# Fitting a minibinder to a SnoaL-like protein

A glutamate juts from a helix of our target, a SnoaL-like protein from Pseudomonadota, with leucines and an arginine for neighbours. Against this mix of charged and oily surface sits a helical minibinder of 75 residues.

The target: MRPLLVATGLALAGSAWAQSGKLPADAVDGFHAALKRKDTGAALSHLDRGLVVFEFGTMDATVEAYALSHLPSDIDMAAVSDWKLQARRLGGSGNERWVLSTYRVTGKLPNGREIDQVTLETAIVRRVGDSFRIVHLHWSSDKSDFQSWAQAQQQRPAP

The starting binder: SLEELYQEFYDLAMERGFDEEEIKKAIGMMQPFAELSHFKGNELKAAIRRIIARSYPQFVDVFDEVFGGVDFSLL

Here is the predicted structure of the unmutated complex.
Amino acid sequence: MRPLLVATGLALAGSAWAQSGKLPADAVDGFHAALKRKDTGAALSHLDRGLVVFEFGTMDATVEAYALSHLPSDIDMAAVSDWKLQARRLGGSGNERWVLSTYRVTGKLPNGREIDQVTLETAIVRRVGDSFRIVHLHWSSDKSDFQSWAQAQQQRPAP
Amino acid sequence: SLEELYQEFYDLAMERGFDEEEIKKAIGMMQPFAELSHFKGNELKAAIRRIIARSYPQFVDVFDEVFGGVDFSLL
């Protein structure tokens, strides 16, 4: 009954989609796309083992800490919002690059509140094989409404 | 093997009427997390279970039935 293993080998589909990370910005864009579609595995596939995330005054010092804490809430935020790229700067050299992005983030929260904010993103990416992986993310925003909602979502009880 | 466990997870979750796209996403999460995590053996199993509980809580029982008795240090 191995045809289902081949079909469920679409667990490797996230790995097949890793081709989208061949340029530094592709890793960042692929990560956001995965968040938007609620695909935790694809989102993780864009991350480096050495990941550190800074979000609004907090730090996830390891990929495990991020995956177990803020990643679910970042998926919730992405799912209810539209992130329109406003500006981007690329830099760094060789195998370690940086991607600085400004987004206009809009949406309507389930409680009816409208979100319209600027979000700044620093991404540091490292080449792994033929693609880049995100080793650092830092987000900040000009408003706190969305972050307050996201923190409430992060505090939801786990089953 | 780990691949056999993923197949058992898929089969059991399908049998229980869960959505196939969600099943594939849960399986598709376990692989990259195992590659990225600094946890090994049964610490890795416990961490994966915690992510299932947070991101795919509908699958906690299926995970426990398929993986609960498995010693990850032997994989």

That glutamate is E64. The binder's second helix lies across the target's T40, G41 and L44, the loop after it meets the target's R49 and E64, and the third helix rests on the target's L68.

Each trial mutates the current lead, meaning the best binder so far. The structures are computed models, so every effect on binding is a prediction rather than a measurement.

## 1. F33V

The binder's F33, on helix 2, rests against the target's L44, E64 and A67. Does F33V favour binding or disfavour it? The prediction is that it disfavours it.

Valine only grazes L44, the binder shifts, and its H38 loses a hydrogen bond to E64. The large ring probably fills a space that valine cannot span.

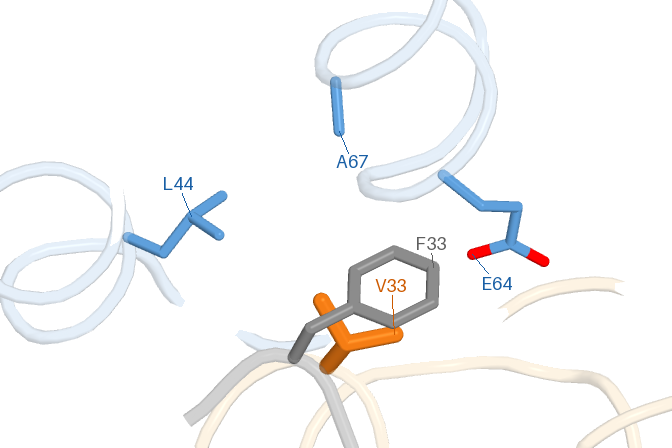
F33V beside the target's L44, E64 and A67, with the old side chain in gray, the new one in orange and target residues in blue. Here and below, any dashes link polar atoms that lie close in one sampled model; a bond that most other predictions lack is treated as absent in the text.

## 2. E4Q/Q7W/K25D

The binder's Q7 touches the target's L4 and hydrogen-bonds to its backbone at L5. Binder K25 bonds to the target's backbone at R37, while E4 has no steady partner. Is E4Q/Q7W/K25D likely to reinforce the interaction? No, it is expected to undermine it.

W7 lies against the target's R2 and L4, but Q4 and D25 hold nothing. Trading a long, positive lysine for a short acid may be the cost, though the mutations are not separated here.

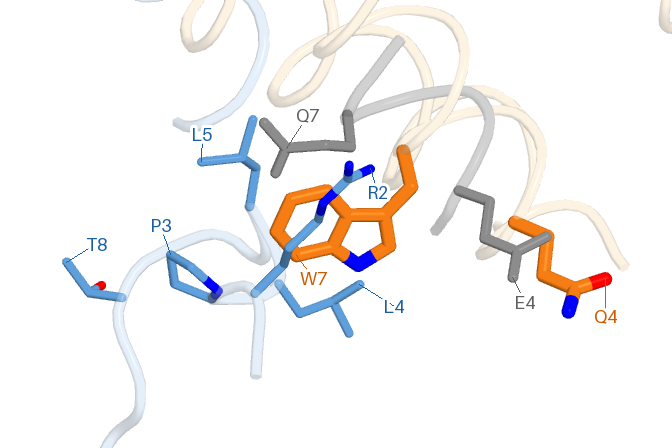
Q7W and E4Q near the target's R2, L4 and L5.

## 3. I27V/M29Y/E35Y

On helix 2, I27 has no steady contact, M29 touches the target's T40, and the backbone of E35 bonds to the target's R49. What does I27V/M29Y/E35Y do to predicted affinity? It lowers it.

Y35 keeps the backbone bond, and Y29 adds contacts with the target's L44, A67 and L71. The binder also shifts, so the added bulk may be pushing it out of a better fit.

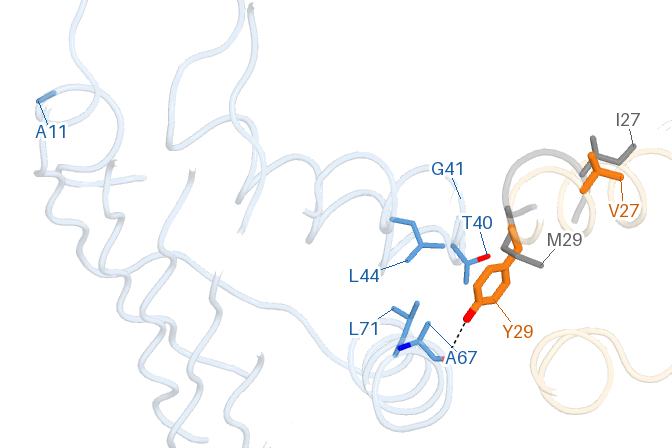
M29Y and I27V with the target's T40, L44, A67 and L71.

## 4. E3D

The binder's E3, on helix 1, makes no lasting contact with the target. If the E3D variant were built, would it beat the current lead? Probably not; they are predicted to be about even.

Aspartate keeps the charge and likewise finds no partner, so E3 stays.

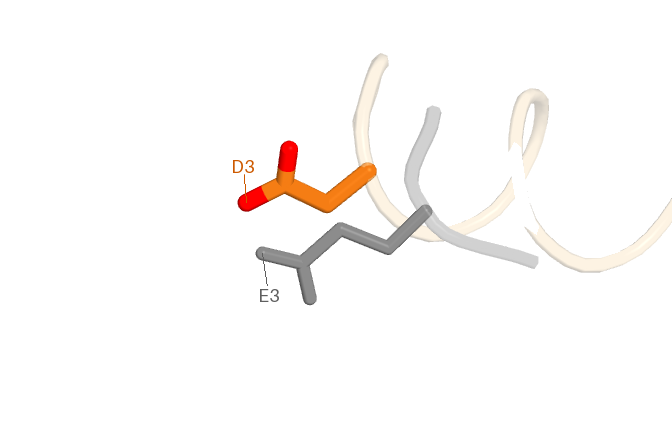
E3D, with no target residue near enough to draw.

## 5. S37A/A47L/P57V

In the binder's loop, S37 hydrogen-bonds to the target's E64 through its side chain and to R49 through its backbone. A47 grazes the target's L68, and P57 has no steady contact. Does S37A/A47L/P57V reduce binding? Yes, modelled binding falls.

L47 reaches E64 and L68, but A37 has no hydroxyl to offer E64, and the binder shifts. That missing bond is a plausible cause, though the other two mutations could contribute.

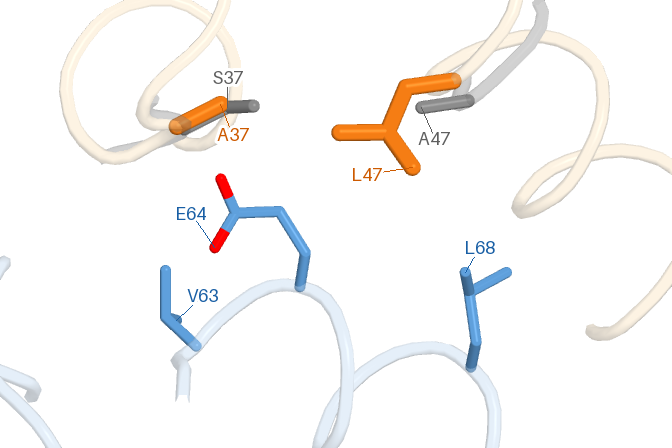
S37A and A47L beside the target's V63, E64 and L68.

## 6. I27V

The binder's I27 has no regular partner on the target. Is I27V worth making on its own? Probably, yes. A gain in binding is predicted, and this variant becomes the current lead.

V27 settles against the target's L10, while the binder's P32 leaves the target's L44. The smaller side chain may let the surfaces meet more comfortably. This also points to one or both tyrosines as the trouble in trial 3.

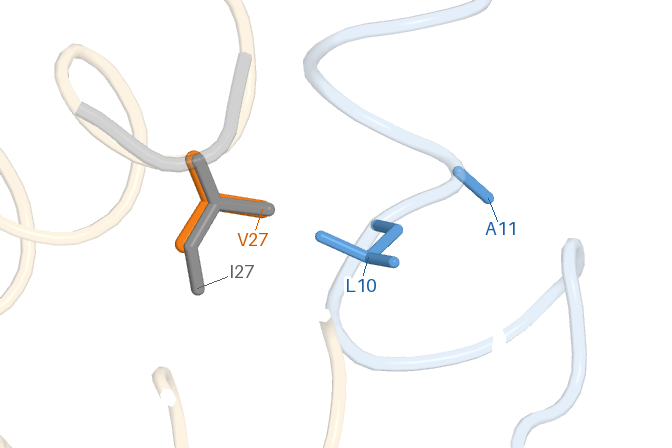
I27V next to the target's L10 and A11.

## 7. S37D

The binder's S37 still links the target's R49 and E64. Does S37D favour binding or disfavour it? It is predicted to disfavour it heavily.

The variant cannot be placed on the target with any confidence, so its contacts are unknown. Most likely, replacing a hydrogen-bond donor with a negative charge repels E64.

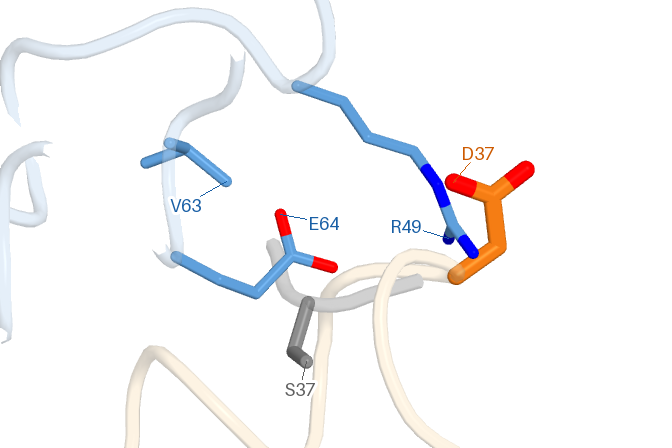
S37D laid onto the earlier design's pose, beside the target's R49, V63 and E64.

## 8. E3A

Back on helix 1, E3 remains without a steady contact. Is E3A likely to strengthen the interaction? No, the prediction leaves it much as it is.

Alanine just brushes the target's L5. The acid seems dispensable, but removing it gains nothing, and the current lead stands.

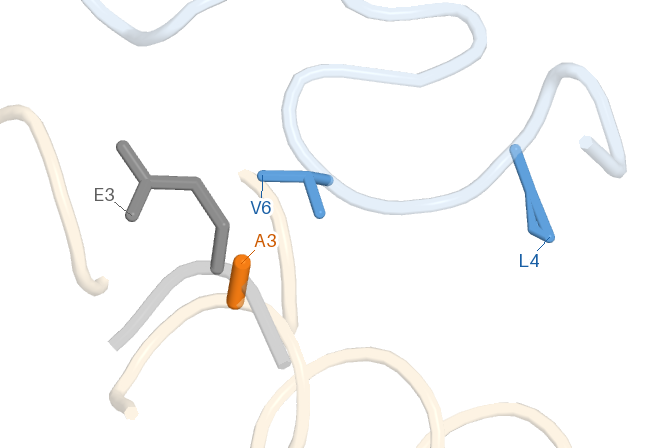
E3A near the target's L4 and V6.

## 9. Q7A

In the current lead, Q7 only skims the target's R2, L4 and L5. What does Q7A do to affinity? It leaves the computed affinity about the same.

Alanine gives up those faint contacts, which suggests they contribute little. The mutation is not kept.

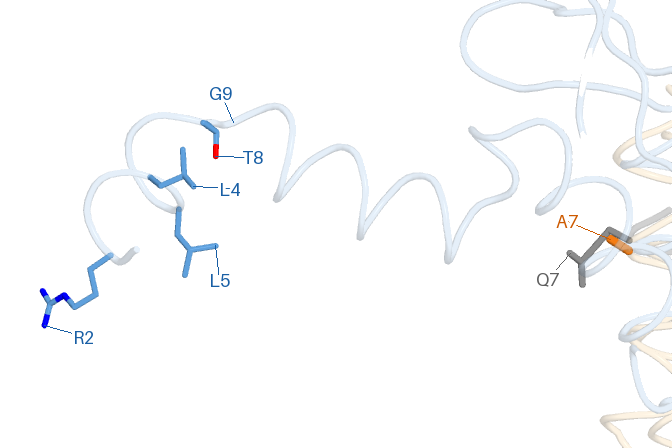
Q7A near the target's R2, L4 and L5.

## 10. E8Q/P32A/R50Q

The binder's P32 now leans on the target's W17, R50 lies against the target's L68, and E8 has no steady partner. Would an E8Q/P32A/R50Q variant outdo the current lead? Most likely, yes, and by a wide predicted margin. All three mutations carry forward.

A32 nestles against the target's G41 and L44, Q50 stays on L68, and Q8 remains free. The binder's L36 also gains a backbone hydrogen bond to the target's R49. Proline strains a helix whereas alanine suits one, so helix 2 may sit better, but no single mutation can claim the credit.

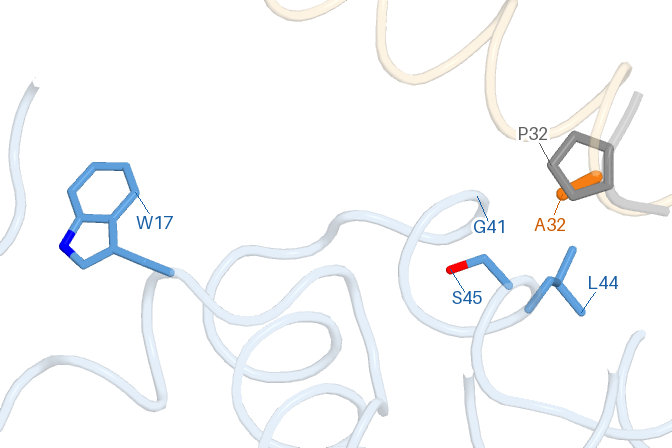
P32A among the target's W17, G41 and L44.

## 11. L36I

The binder's L36 tucks among the target's L44, L47, R49 and V63. Does L36I reduce binding? No, it is expected to hold, though without a gain L36 stays.

Isoleucine loses L47 and the backbone bond to R49, while the binder's E35 gains a salt bridge with the target's R133. These changes may offset each other.

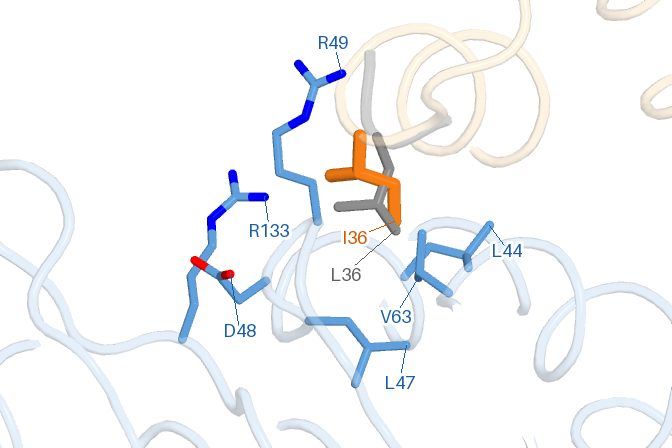
L36I with the target's L44, L47, R49, V63 and R133.

## 12. F39K

The binder's F39, in the loop, lies against the target's E64. Is F39K worth making? Probably not; binding is predicted to fall.

Lysine keeps the contact and adds a backbone hydrogen bond to E64, but forms no salt bridge. The contacts do not explain the loss. Perhaps the ring helps hold the loop in shape.

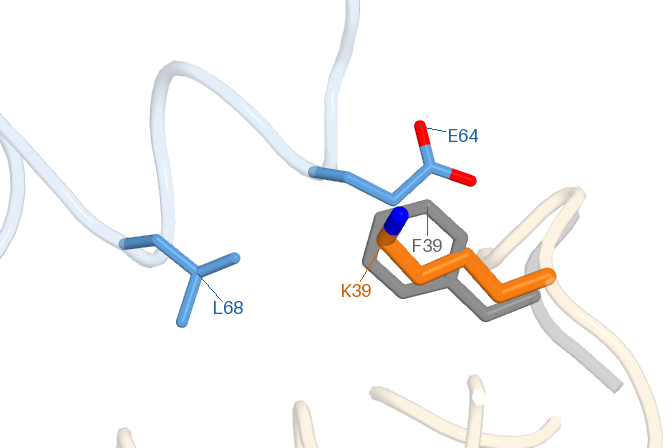
F39K beside the target's E64 and L68.

## 13. F39H/Q50W/P57L

The binder's F39 and Q50 touch the target's E64 and L68 respectively, and P57, on helix 4, has no steady contact. Does F39H/Q50W/P57L help binding or hinder it? In the model, it hinders it.

H39 adds a backbone bond to E64, W50 stays on L68, and L57 reaches the target's P159. Nothing there accounts for the drop, although losing F39 is a feature shared with trial 12.

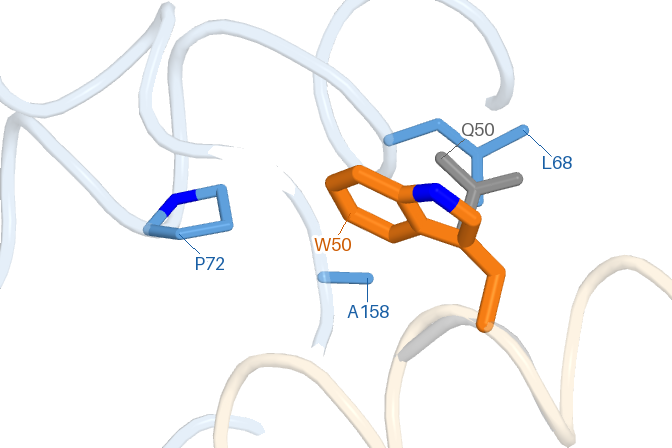
Q50W near the target's L68, P72 and A158, with the old binder laid onto the new pose.

## 14. Q8E/M29L/Q50R

The binder's M29 rests on the target's T40 and Q50 on its L68, while Q8 has no partner. Is Q8E/M29L/Q50R likely to reinforce the interaction? No, a weaker one is predicted.

L29 touches the target's T40 and G41, and R50 keeps L68, but the binder's R54 loses a salt bridge with the target's D76. Two of these mutations undo parts of trial 10, so the cost could lie with those reversals or with the leucine.

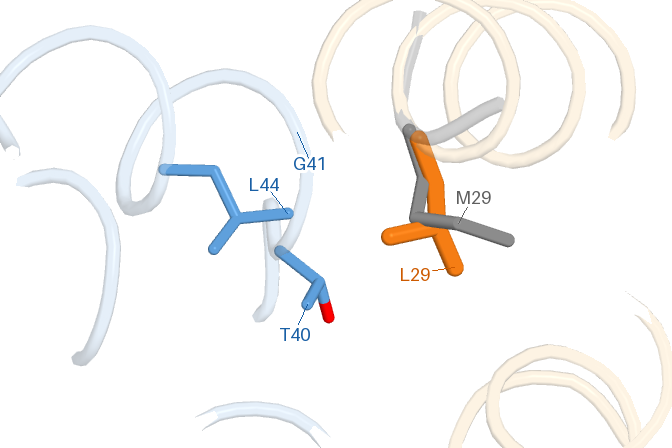
M29L against the target's T40, G41 and L44.

## 15. M29A

For all its length, the binder's M29 touches only the target's T40. What does M29A do to predicted affinity? It raises it, and the variant takes over as the current lead.

Alanine still reaches T40. Elsewhere, the binder's Q50 and Y56 gain hydrogen bonds to the target's backbone at L68 and K38. A small side chain probably lets the binder settle closer, which would fit the poorer showing of the variants carrying tyrosine or leucine here.

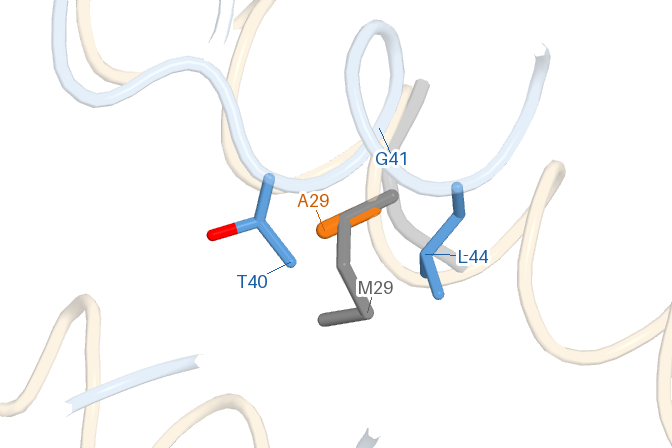
M29A against the target's T40, G41 and L44.

## 16. Q50K

The binder's Q50 now both touches the target's L68 and bonds to its backbone. If built, would Q50K bind better than the current lead? Probably not; the two are modelled as roughly equal.

Lysine keeps the packing and drops the hydrogen bond, suggesting that this bond is not essential. Q50 remains.

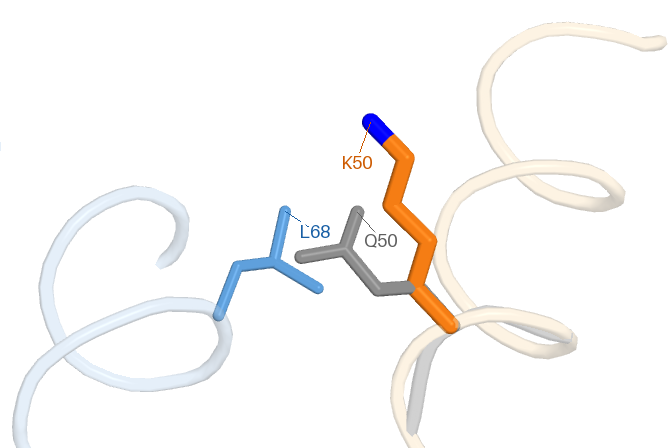
Q50K beside the target's L68, with the old binder laid onto the new pose.

## 17. H38N

The binder's H38 leans on the target's R49 and bonds to its E64 through both backbone and side chain. Does H38N weaken binding? No, predicted binding holds, and the current lead is unchanged.

Asparagine keeps the backbone bond to E64, while its side chain bonds to R49 instead. One polar contact apparently stands in for another.

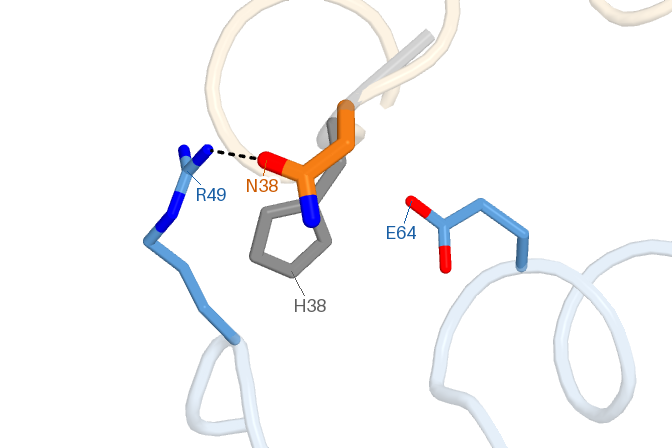
H38N with the target's R49 and E64.

## 18. F39E

The ring of the binder's F39 still sits against the target's E64. Is F39E a worthwhile swap? Probably not; weaker binding is expected.

Glutamate hardly meets E64, and the binder's R54 loses its salt bridge with the target's D76. Like charges may repel, but since lysine also fares worse, loss of the ring is the simpler common explanation.

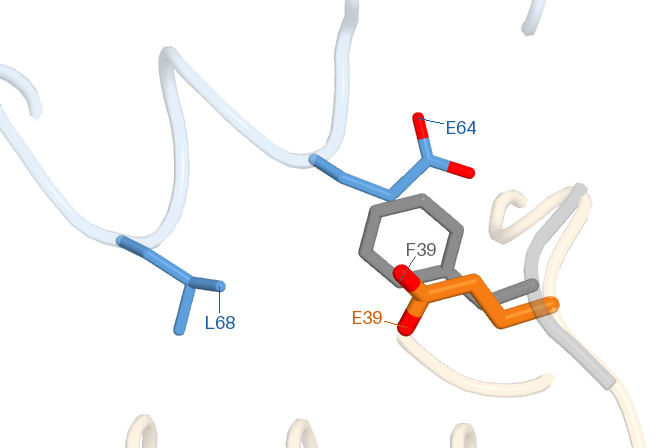
F39E beside the target's E64 and L68.

## 19. F39L/A47I/I51M

On helix 3, A47 and I51 both contact the target's L68, while the loop's F39 meets its E64. Does F39L/A47I/I51M favour binding or disfavour it? It disfavours it, with a large predicted loss.

I47 presses on E64 and L68, but L39 and M51 make only glancing contacts. The binder's H38 and Q50 each lose a hydrogen bond, and its R54 loses the salt bridge. Together the mutations seem to unseat the loop and helix 3, though their shares are unknown.

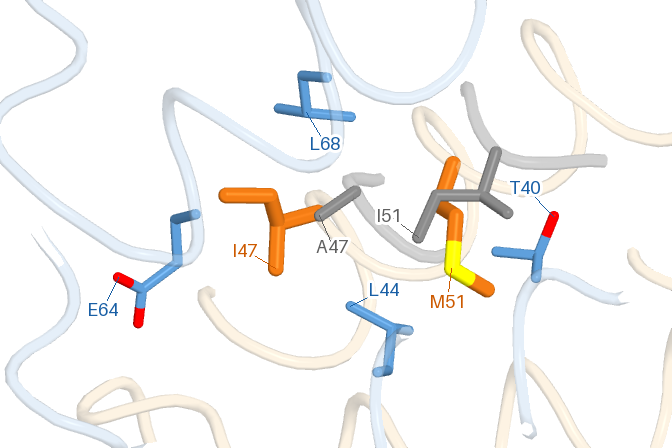
I51M and A47I with the target's T40, L44, E64 and L68.

## What this target wants

The best design comes from trial 15 and carries E8Q/I27V/M29A/P32A/R50Q. It is predicted to bind far better than the start, with a confidently modelled interface.

Its sequence: SLEELYQQFYDLAMERGFDEEEIKKAVGAMQAFAELSHFKGNELKAAIRQIIARSYPQFVDVFDEVFGGVDFSLL

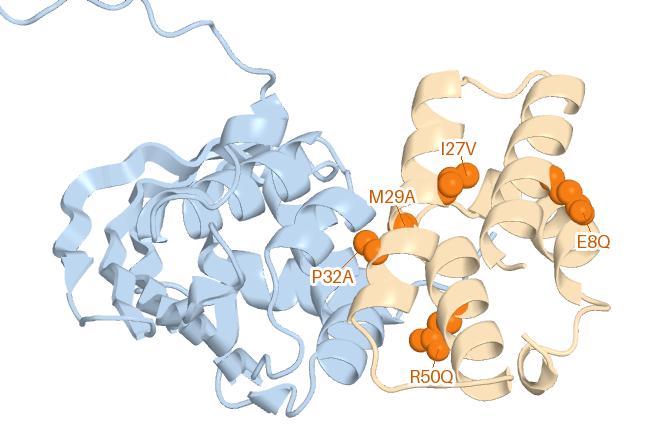
The final complex, with the target in pale blue, the binder in pale orange and the side chains that differ from the start as orange spheres.

Along the binder's helix 2, the predictions favour small residues facing the target's T40 and G41: alanine at 29 and, less certainly, at 32, which changes only as part of a group. Larger hydrophobic residues belong over the target's L44, with phenylalanine at binder position 33 and leucine or isoleucine at 36. Valine is preferred to isoleucine at 27, although it has no steady contact in the final model.

Around the target's E64 and R49, the favoured binder loop has serine at 37, a hydrogen-bonding residue such as histidine or asparagine at 38, and phenylalanine at 39. On helix 3, A47 and I51 cover the target's L68, joined by glutamine or lysine at 50. The binder's K25, R54 and Y56 add polar contacts, though none is tested alone, while its positions 3 and 7 appear to matter little.

Above all, the predictions argue against aspartate at binder position 37. They also discourage shrinking F33, replacing F39 and putting bulk at 29. Extra contacts alone are no sign of progress: this target appears to favour side chains sized to let helix 2 lie close while the loop keeps its hold on E64.